Researcher: The target is a DUF488 family protein from Lactobacillaceae, and the surface our nanobody covers is mostly helical. Greasy side chains sit there among polar and charged ones, with a short loop at one edge. Poses and rankings alike are computed from modelled complexes of the two proteins; nothing here has been measured. Numbering simply runs along each chain as shown, not by an antibody scheme.
Target: MVYMVKIERIYGTESKGYRILIDSLWPRGVSKEKAAIDLWAKDIAPSADLRKQFYDHDIDEMAFRAIYLTELSSNPASKDFLQTLRDHEDSVLLYAAKDDHENNAKVLADYLKRQGFDFSKNEPEKEPDKDDQESKI
Starting nanobody: EVQLVESGGGLVQPGGSLRLSCAASGYVSSISLTGWYRQAPGKGREFVAAINRDGSTEYADSVKGRFTISRDNSKNTVYLQMNSLRAEDTAVYYCAAWRIFSKQLSYWGQGTQVTVSS

Folding the sequences together gives this model.
Amino acid sequence: MVYMVKIERIYGTESKGYRILIDSLWPRGVSKEKAAIDLWAKDIAPSADLRKQFYDHDIDEMAFRAIYLTELSSNPASKDFLQTLRDHEDSVLLYAAKDDHENNAKVLADYLKRQGFDFSKNEPEKEPDKDDQESKI
Amino acid sequence: EVQLVESGGGLVQPGGSLRLSCAASGYVSSISLTGWYRQAPGKGREFVAAINRDGSTEYADSVKGRFTISRDNSKNTVYLQMNSLRAEDTAVYYCAAWRIFSKQLSYWGQGTQVTVSS
């Protein structure tokens, strides 16, 4: 029995399933009625202090990843979150489009893979700015 | 609160080894993650390695296979064994520790110089 999890941006998605918002703050411009969120899992988002250090560039992505994985391993809310995912065969994790939120989602996905969850290849698409779909540096 | 003291830095030839130590004192039971960063002149601070309370570890790609982080809980000390050192490993190495789930504060040592030079 394999529990498939999807991760998508909240803007413009119509994916069905048990819809879980994984951001610590409600995304701007998103109507609660239209979003159809089944669970707002704010308690498993990165801590405020971790987010501030990353936003201020006091730590890089590798440090953020290491610390967030440790927060998830030690966070009592993680057990409830994992059980919620086991209770719903088709969970969809939703995040806002900003780069910071996409980075959180990638780390959370890695944590969930370590916990035995399987992901389809529906990882967050790497969509550049819409006017620059492919940067050939 | 928490104090971190690094030691073990020095001058070493390319291909050599050093072992850095980070001794923690104070409210050490509150530490959930301890790690090493390094900063070369004119560059930003770079993640090197970390070890969490459950013993799991993370490494930067640039040091995997050459560096090993470990912990001795009886001494509240975290070690960084650095093997096969290269000139590019030259930097000030900082120990850092983090608490989680409350007023999360990062704690940093003063750094120890590692110089790899012939």
């Amino acid at each position: 029995m394999v529990y498939m999890v999807k991760i998508e941006r909240i803007y413009g998605t119509e994916s069905k399933g048990y819809r879980i918002l994984i951001d610590s703050l409600w995304p701007r411009g998103v109507s609660k009625e239209k979003a159809a969120i089944d669970l707002w899992a704010k308690d498993i988002a990165p801590s405020a202090d971790l987010r501030k250090q990353f936003y201020d560039h006091d730590i890089d992505e590798m440090a953020f990843r290491a610390i967030y994985l440790t927060e998830l391993s030690s966070n009592p809310a993680s057990k409830d979150f994992l059980q919620t995912l086991r209770d719903h065969e088709d969970s969809v994790l939703l995040y806002a489009a900003k780069d910071d939120h996409e980075n959180n989602a990638k780390v959370l996905a890695d944590y969930l893979k370590r916990q035995g969850f399987d992901f389809s290849k529906n990882e967050p698409e790497k969509e550049p700015d819409k006017d620059d779909q492919e940067s050939k540096i | 609160e928490v104090q971190l003291v690094e030691s073990g830095g020095g001058l070493v030839q390319p291909g050599g080894s050093l072992r850095l130590s980070c001794a923690a004192s104070g409210y050490v039971s509150s530490i959930s993650l301890t790690g090493w960063y390094r900063q070369a002149p004119g560059k930003g601070r770079e993640f090197v390695a970390a070890i969490n309370r459950d013993g799991s570890t993370e490494y930067a790609d640039s040091v995997k296979g050459r560096f090993t982080i470990s912990r001795d809980n009886s001494k509240n000390t975290v070690y960084l064994q650095m093997n096969s050192l290269r000139a590019e490993d030259t930097a000030v190495y900082y120990c850092a520790a983090w608490r989680i789930f409350s007023k999360q504060l990062s704690y940093w040592g003063q750094g120890t110089q590692v110089t790899v030079s012939s």
On the target, the helices offer Leu50, Ala63, Ala66, Ile67 and Leu69 beside Glu71, Ser73, Asp110 and Arg114, and the loop offers Ile59 and Asp60. The first candidate is Ser102→Asn, in the binder's third variable loop, CDR3. What does Ser102 do beforehand?

Modeller: That can't be said, because the starting design has no pose the model trusts. The candidate outperforms it in silico and becomes the template. Yet Asn102 holds no lasting contact with the target, so the contacts leave the gain unexplained.

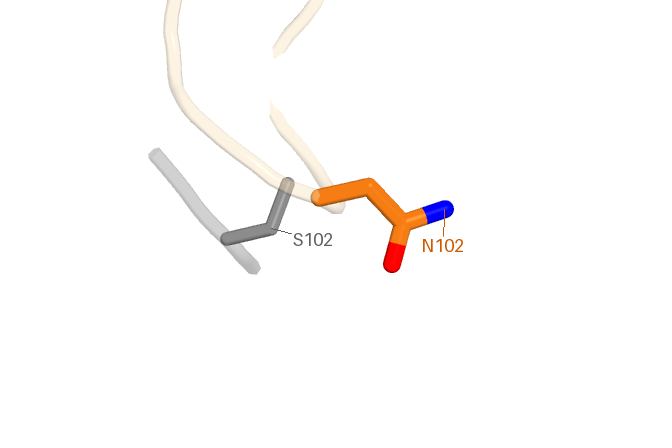
Close-up of the binder's Ser102→Asn, old side chain gray and new one orange; target residues are blue in these views, but none is close enough to be drawn here. These views use one predicted model apiece and draw its polar contacts as dashes; a bond that most other predictions lack is treated as absent in the text.

Researcher: Next comes Leu33→Val/Phe101→Lys, one change in CDR1 and one in CDR3. What do the old residues touch?

Modeller: In the template, Leu33 lies against the target's Ala66 and Ile67, and Phe101 against its Ser74. The double change underperforms badly in silico, and the template stays. No trustworthy pose remains, so there are no new contacts to read. Val is smaller than Leu, and Lys swaps an aromatic ring for a charge; either loss, or both, could be responsible.

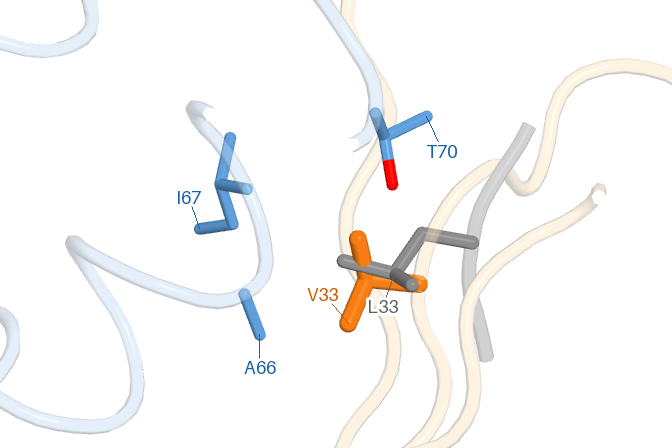
Close-up of the binder's Leu33→Val, with the target's Ala66, Ile67 and Thr70.

Researcher: Position 101 again, alone this time: Phe101→Trp. That keeps an aromatic ring but makes it larger.

Modeller: The starting point is the same, Phe101 against the target's Ser74. Predicted affinity is lower with Trp, so Phe101 stays. Trp101 finds no steady partner, and the binder's Gln104 loses its contact with the target's Asp49. Perhaps the larger ring doesn't fit where Phe does.

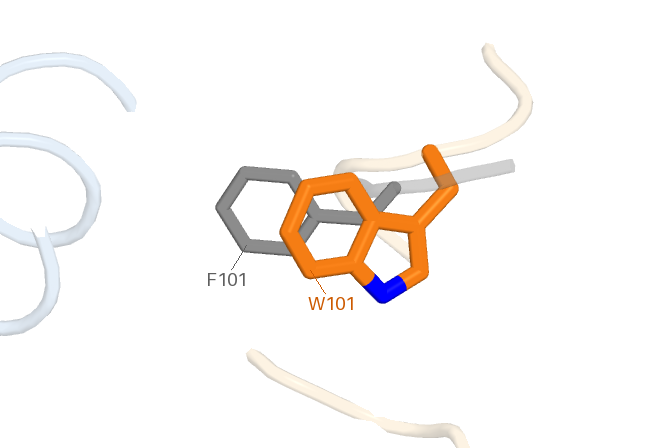
Close-up of the binder's Phe101→Trp, with the old binder laid onto the new pose and no target residue close enough to be drawn.

Researcher: Now CDR2, with Ser56→Ile. Does Ser56 touch anything?

Modeller: Nothing steadily. The candidate is predicted to bind more tightly, and Ile56 enters the template. It makes light contact with the target's Leu69, Ser73 and Arg114. Elsewhere on the binder, Tyr37 now rests on Asp60, Asn52 hydrogen-bonds to Thr70 and Asp54 to Ser73, while Phe47 leaves Ala66. A likely reason is that Ile offers Leu69 a greasy surface that Ser lacks.

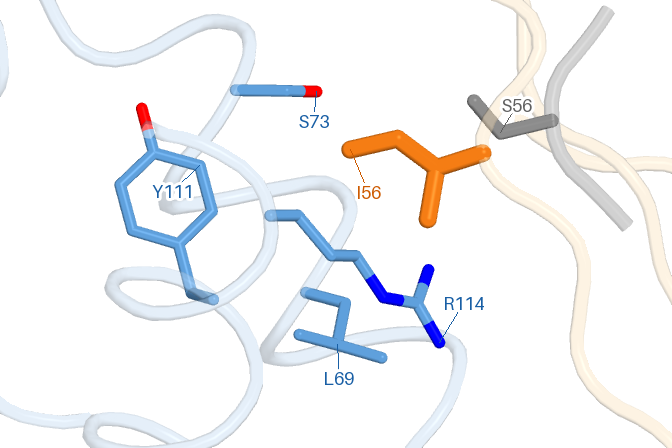
Close-up of the binder's Ser56→Ile, with the target's Leu69, Ser73, Tyr111 and Arg114.

Researcher: Back in CDR3, the change is Ile100→Val, which trims one greasy side chain to a slightly smaller one.

Modeller: Ile100 packs against the target's Ile67 and Thr70. With Val the candidate underperforms in silico, and Ile100 is kept. Val100 still reaches both residues and adds Glu71, so the contact list doesn't account for the drop. Val's smaller greasy surface may matter.

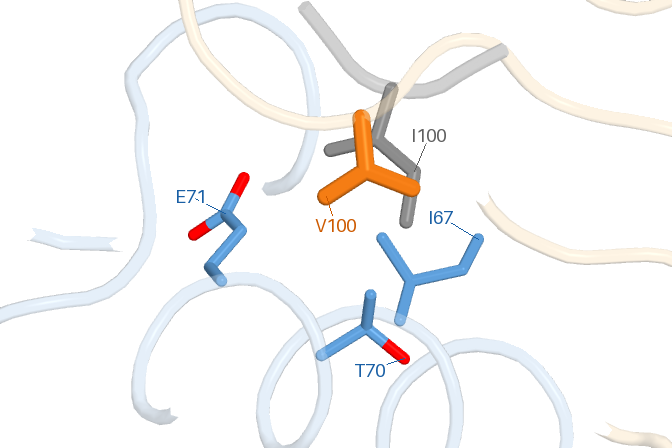
Close-up of the binder's Ile100→Val, with the target's Ile67, Thr70 and Glu71.

Researcher: Gln104→Arg puts a positive charge in CDR3, near the target's Glu71. What would it replace?

Modeller: Gln104 lies on Asp49 and hydrogen-bonds to Gln53 and Glu71. The Arg version is predicted to bind more weakly, so the template is unchanged. Arg104 does form a salt bridge with Glu71, along with a hydrogen bond to Ser47 and packing on Leu50. Phe47 gains Ala63, but Tyr37 loses both its hydrogen bond to Asp60 and its packing there. The new charge pair may not repay what is given up around it.

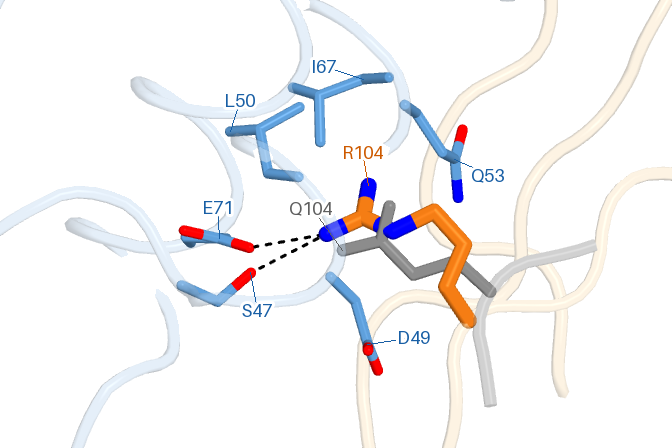
Close-up of the binder's Gln104→Arg, with the target's Ser47, Asp49, Leu50, Gln53, Ile67 and Glu71.

Researcher: The next candidate brings Val100 back with a partner: Thr57→Trp/Ile100→Val, on the same template.

Modeller: Thr57, in CDR2, gives a backbone hydrogen bond to the target's Arg114, and Ile100 packs on Ile67 and Thr70. Together the changes outperform the template in silico, and both are carried forward. Trp57 keeps the backbone bond and also lies against Arg114; Val100 keeps its two partners. Phe101 now reaches Glu71. Less helpfully, Glu58 leaves Arg65 and sits near Asp110, a like charge. Since Val100 alone ranks lower on this template, Trp57 appears to make the difference, plausibly through its broad aromatic surface. Trp57 without Val100 is untested.

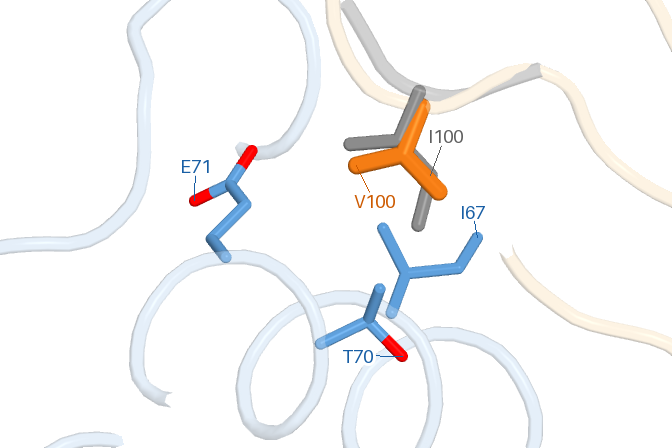
Close-up of the binder's Ile100→Val from the Thr57→Trp/Ile100→Val candidate, with the target's Ile67, Thr70 and Glu71.

Researcher: Leu33→Phe returns to CDR1, this time with a bigger side chain.

Modeller: Leu33 still packs on the target's Ala66 and Ile67. With Phe, predicted affinity is far lower, and Leu33 remains. The model no longer settles on a pose it trusts, so contacts can't be compared. Phe is greasy too, which suggests that size or shape is the trouble.

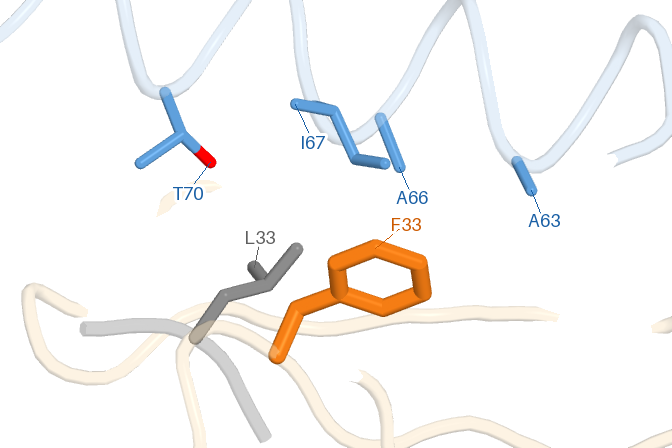
Close-up of the binder's Leu33→Phe, with the target's Ala63, Ala66, Ile67 and Thr70.

Researcher: Then a CDR2 pair, Asp54→Asn/Tyr59→Asn. The first removes a charge, the second an aromatic ring.

Modeller: Asp54 hydrogen-bonds to the target's Ser73 and packs on it, while Tyr59 only grazes Met62. The pair is predicted to bind much more weakly, and neither change is kept. Oddly, Asn54 still hydrogen-bonds to Ser73, including its backbone, and Asn59 still grazes Met62. Phe101 even gains the target's Asn75, and Glu58 is no longer crowded by Asp110. The contacts don't explain so large a fall, and the two changes can't be separated.

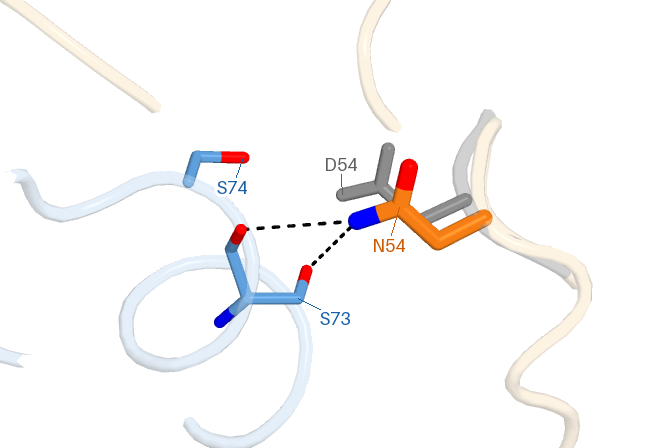
Close-up of the binder's Asp54→Asn, with the target's Ser73 and Ser74.

Researcher: Tyr59→Arg tests that second position by itself.

Modeller: Tyr59 has just its light touch on Met62 to lose. Even so, the candidate underperforms in silico, and Tyr59 stays. Arg59 keeps the touch and brushes Asp131 and Ser135, while Glu58 packs on Arg65 again. An opposite charge near Asp131 evidently isn't enough in the model; losing Tyr's aromatic ring may cost more.

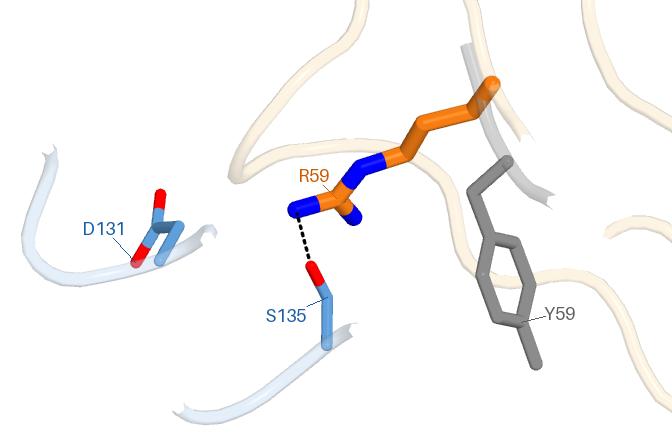
Close-up of the binder's Tyr59→Arg, with the target's Asp131 and Ser135.

Researcher: Asn52→Lys/Trp98→Tyr spans CDR2 and CDR3. What is at stake?

Modeller: Asn52 hydrogen-bonds to the target's Thr70 and Ser73 and packs on Thr70; Trp98 packs on Ile67. The double change ranks far below the template in predicted affinity, so both old residues stay. No reliable pose survives. Lys brings length and charge, and Tyr is smaller and more polar than Trp; either could disturb the fit, and the pair doesn't say which.

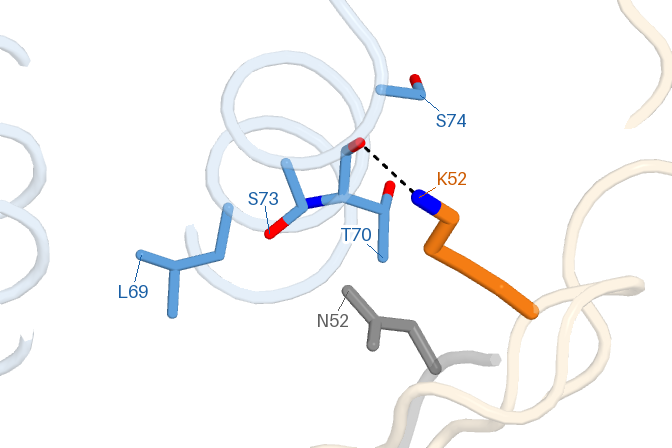
Close-up of the binder's Asn52→Lys, with the target's Leu69, Thr70, Ser73 and Ser74.

Researcher: Position 101 comes up again with Phe101→His, a smaller and more polar ring.

Modeller: By now Phe101 packs on both Glu71 and Ser74 of the target. His performs about the same in silico, and the template keeps Phe. His101 drops the packing but hydrogen-bonds to Ser74, which may offset the loss.

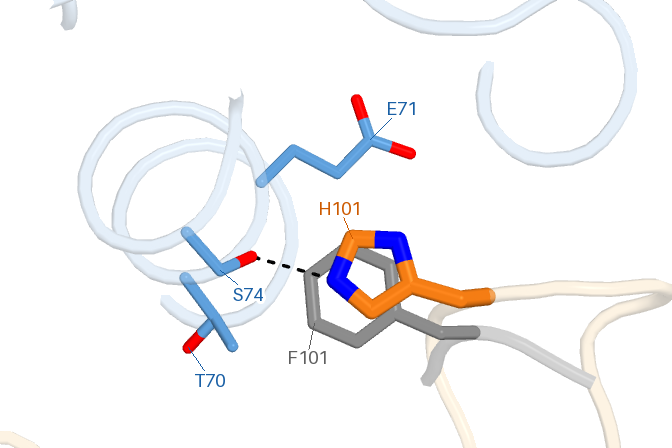
Close-up of the binder's Phe101→His, with the target's Thr70, Glu71 and Ser74.

Researcher: And Phe101→Met, greasy but without a ring?

Modeller: The same packing on Glu71 and Ser74 is at stake. Predicted affinity is lower, and Phe101 stays. Met101 keeps no lasting contact with the target. Its flexible chain may be a poor stand-in for a flat ring.

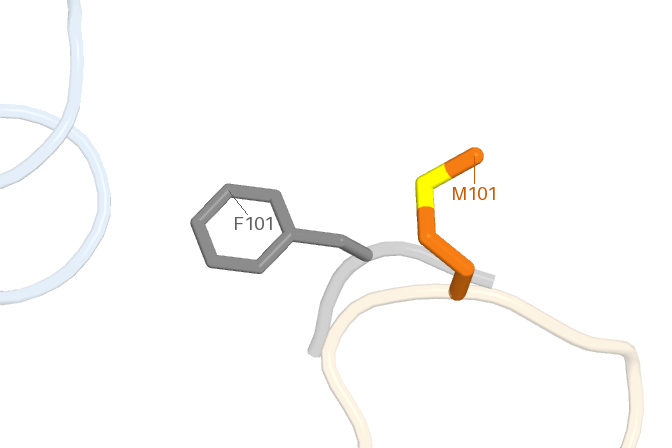
Close-up of the binder's Phe101→Met, with the old binder laid onto the new pose and no target residue close enough to be drawn.

Researcher: Phe101→Asn is small and polar, with no ring at all.

Modeller: Again Phe101's hold on Glu71 and Ser74 is exchanged. This candidate is predicted to bind more weakly, so the template stands. Asn101 merely grazes Asp49. Glu58 gains Met62, but Val100 loses Ile67 and Thr70, and Ile56 loses Tyr111. Asn probably has too little greasy surface to replace Phe.

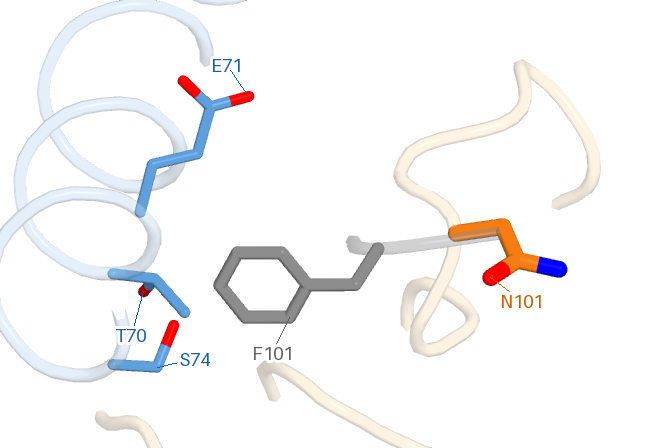
Close-up of the binder's Phe101→Asn, with the target's Thr70, Glu71 and Ser74.

Researcher: Ser32→Asp/Gln104→Leu pairs a new charge in CDR1 with a greasy side chain in CDR3.

Modeller: Ser32 lightly touches the target's Thr70, and Gln104 packs on Gln53. The pair outperforms the template in silico, and both changes are carried forward. Asp32 touches Thr70 no more than Ser did. Leu104 packs on Leu50, Gln53 and Ile67, and its backbone hydrogen-bonds to Asp49 and Gln53. Phe101 also gains Thr70, while Ile56 loses Tyr111. Leu suits the greasy Leu50 and Ile67, though Asp32's share is unknown.

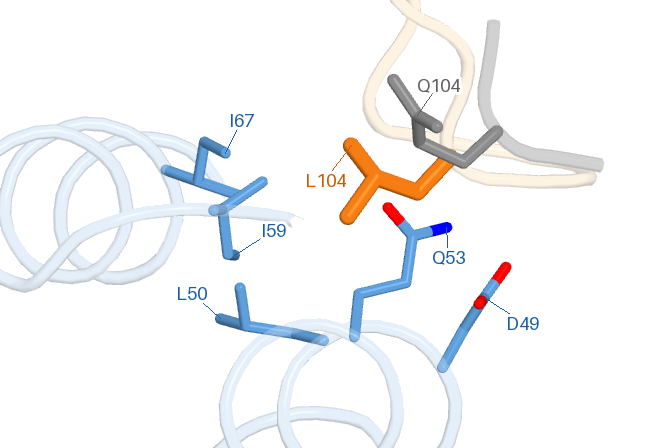
Close-up of the binder's Gln104→Leu, with the target's Asp49, Leu50, Gln53, Ile59 and Ile67.

Researcher: So which design finishes on top?

Modeller: That last candidate. It is predicted to bind far more tightly than the starting design, and its modelled interface is confident. It carries Ser32→Asp, Ser56→Ile, Thr57→Trp, Ile100→Val, Ser102→Asn and Gln104→Leu.
Final nanobody: EVQLVESGGGLVQPGGSLRLSCAASGYVSSIDLTGWYRQAPGKGREFVAAINRDGIWEYADSVKGRFTISRDNSKNTVYLQMNSLRAEDTAVYYCAAWRVFNKLLSYWGQGTQVTVSS

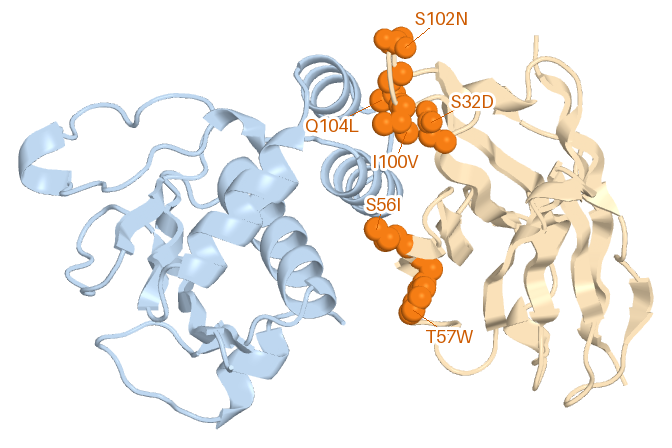
The whole final complex, target pale blue and binder pale orange, with the side chains that differ from the start as orange spheres.

Researcher: What does this target want from a binder?

Modeller: The predictions favor a greasy core around the target's Ile67, reached by Leu33, Trp98, Val100 and Leu104. Position 33 favors Leu itself: Phe fares far worse, as does Val, though only alongside Lys101. Position 104 favors Leu over Arg, with the caveat that Leu came with Asp32. Val100 pays off only beside Trp57, whose backbone bonds to Arg114.

Position 101 favors a ring of moderate size, Phe or His, over Trp, Met or Asn. Ile suits position 56, near Leu69, and Tyr is preferred at 59 despite its faint contact.

Around that core, polar partners matter: Asn52 for Thr70, Asp54 for Ser73, Tyr37 for Asp60, and Glu58 for Arg65 and Arg114, although Asp110 sits uncomfortably close to Glu58. Positions 37 and 58 were never varied, and 52, 54 and 98 changed only in pairs, so their individual weight is uncertain.

What to avoid is resizing Leu33, or adding a charge merely because an opposite one is nearby: Arg104 and Arg59 both rank lower. A longer contact list isn't proof of a better design, even in the model.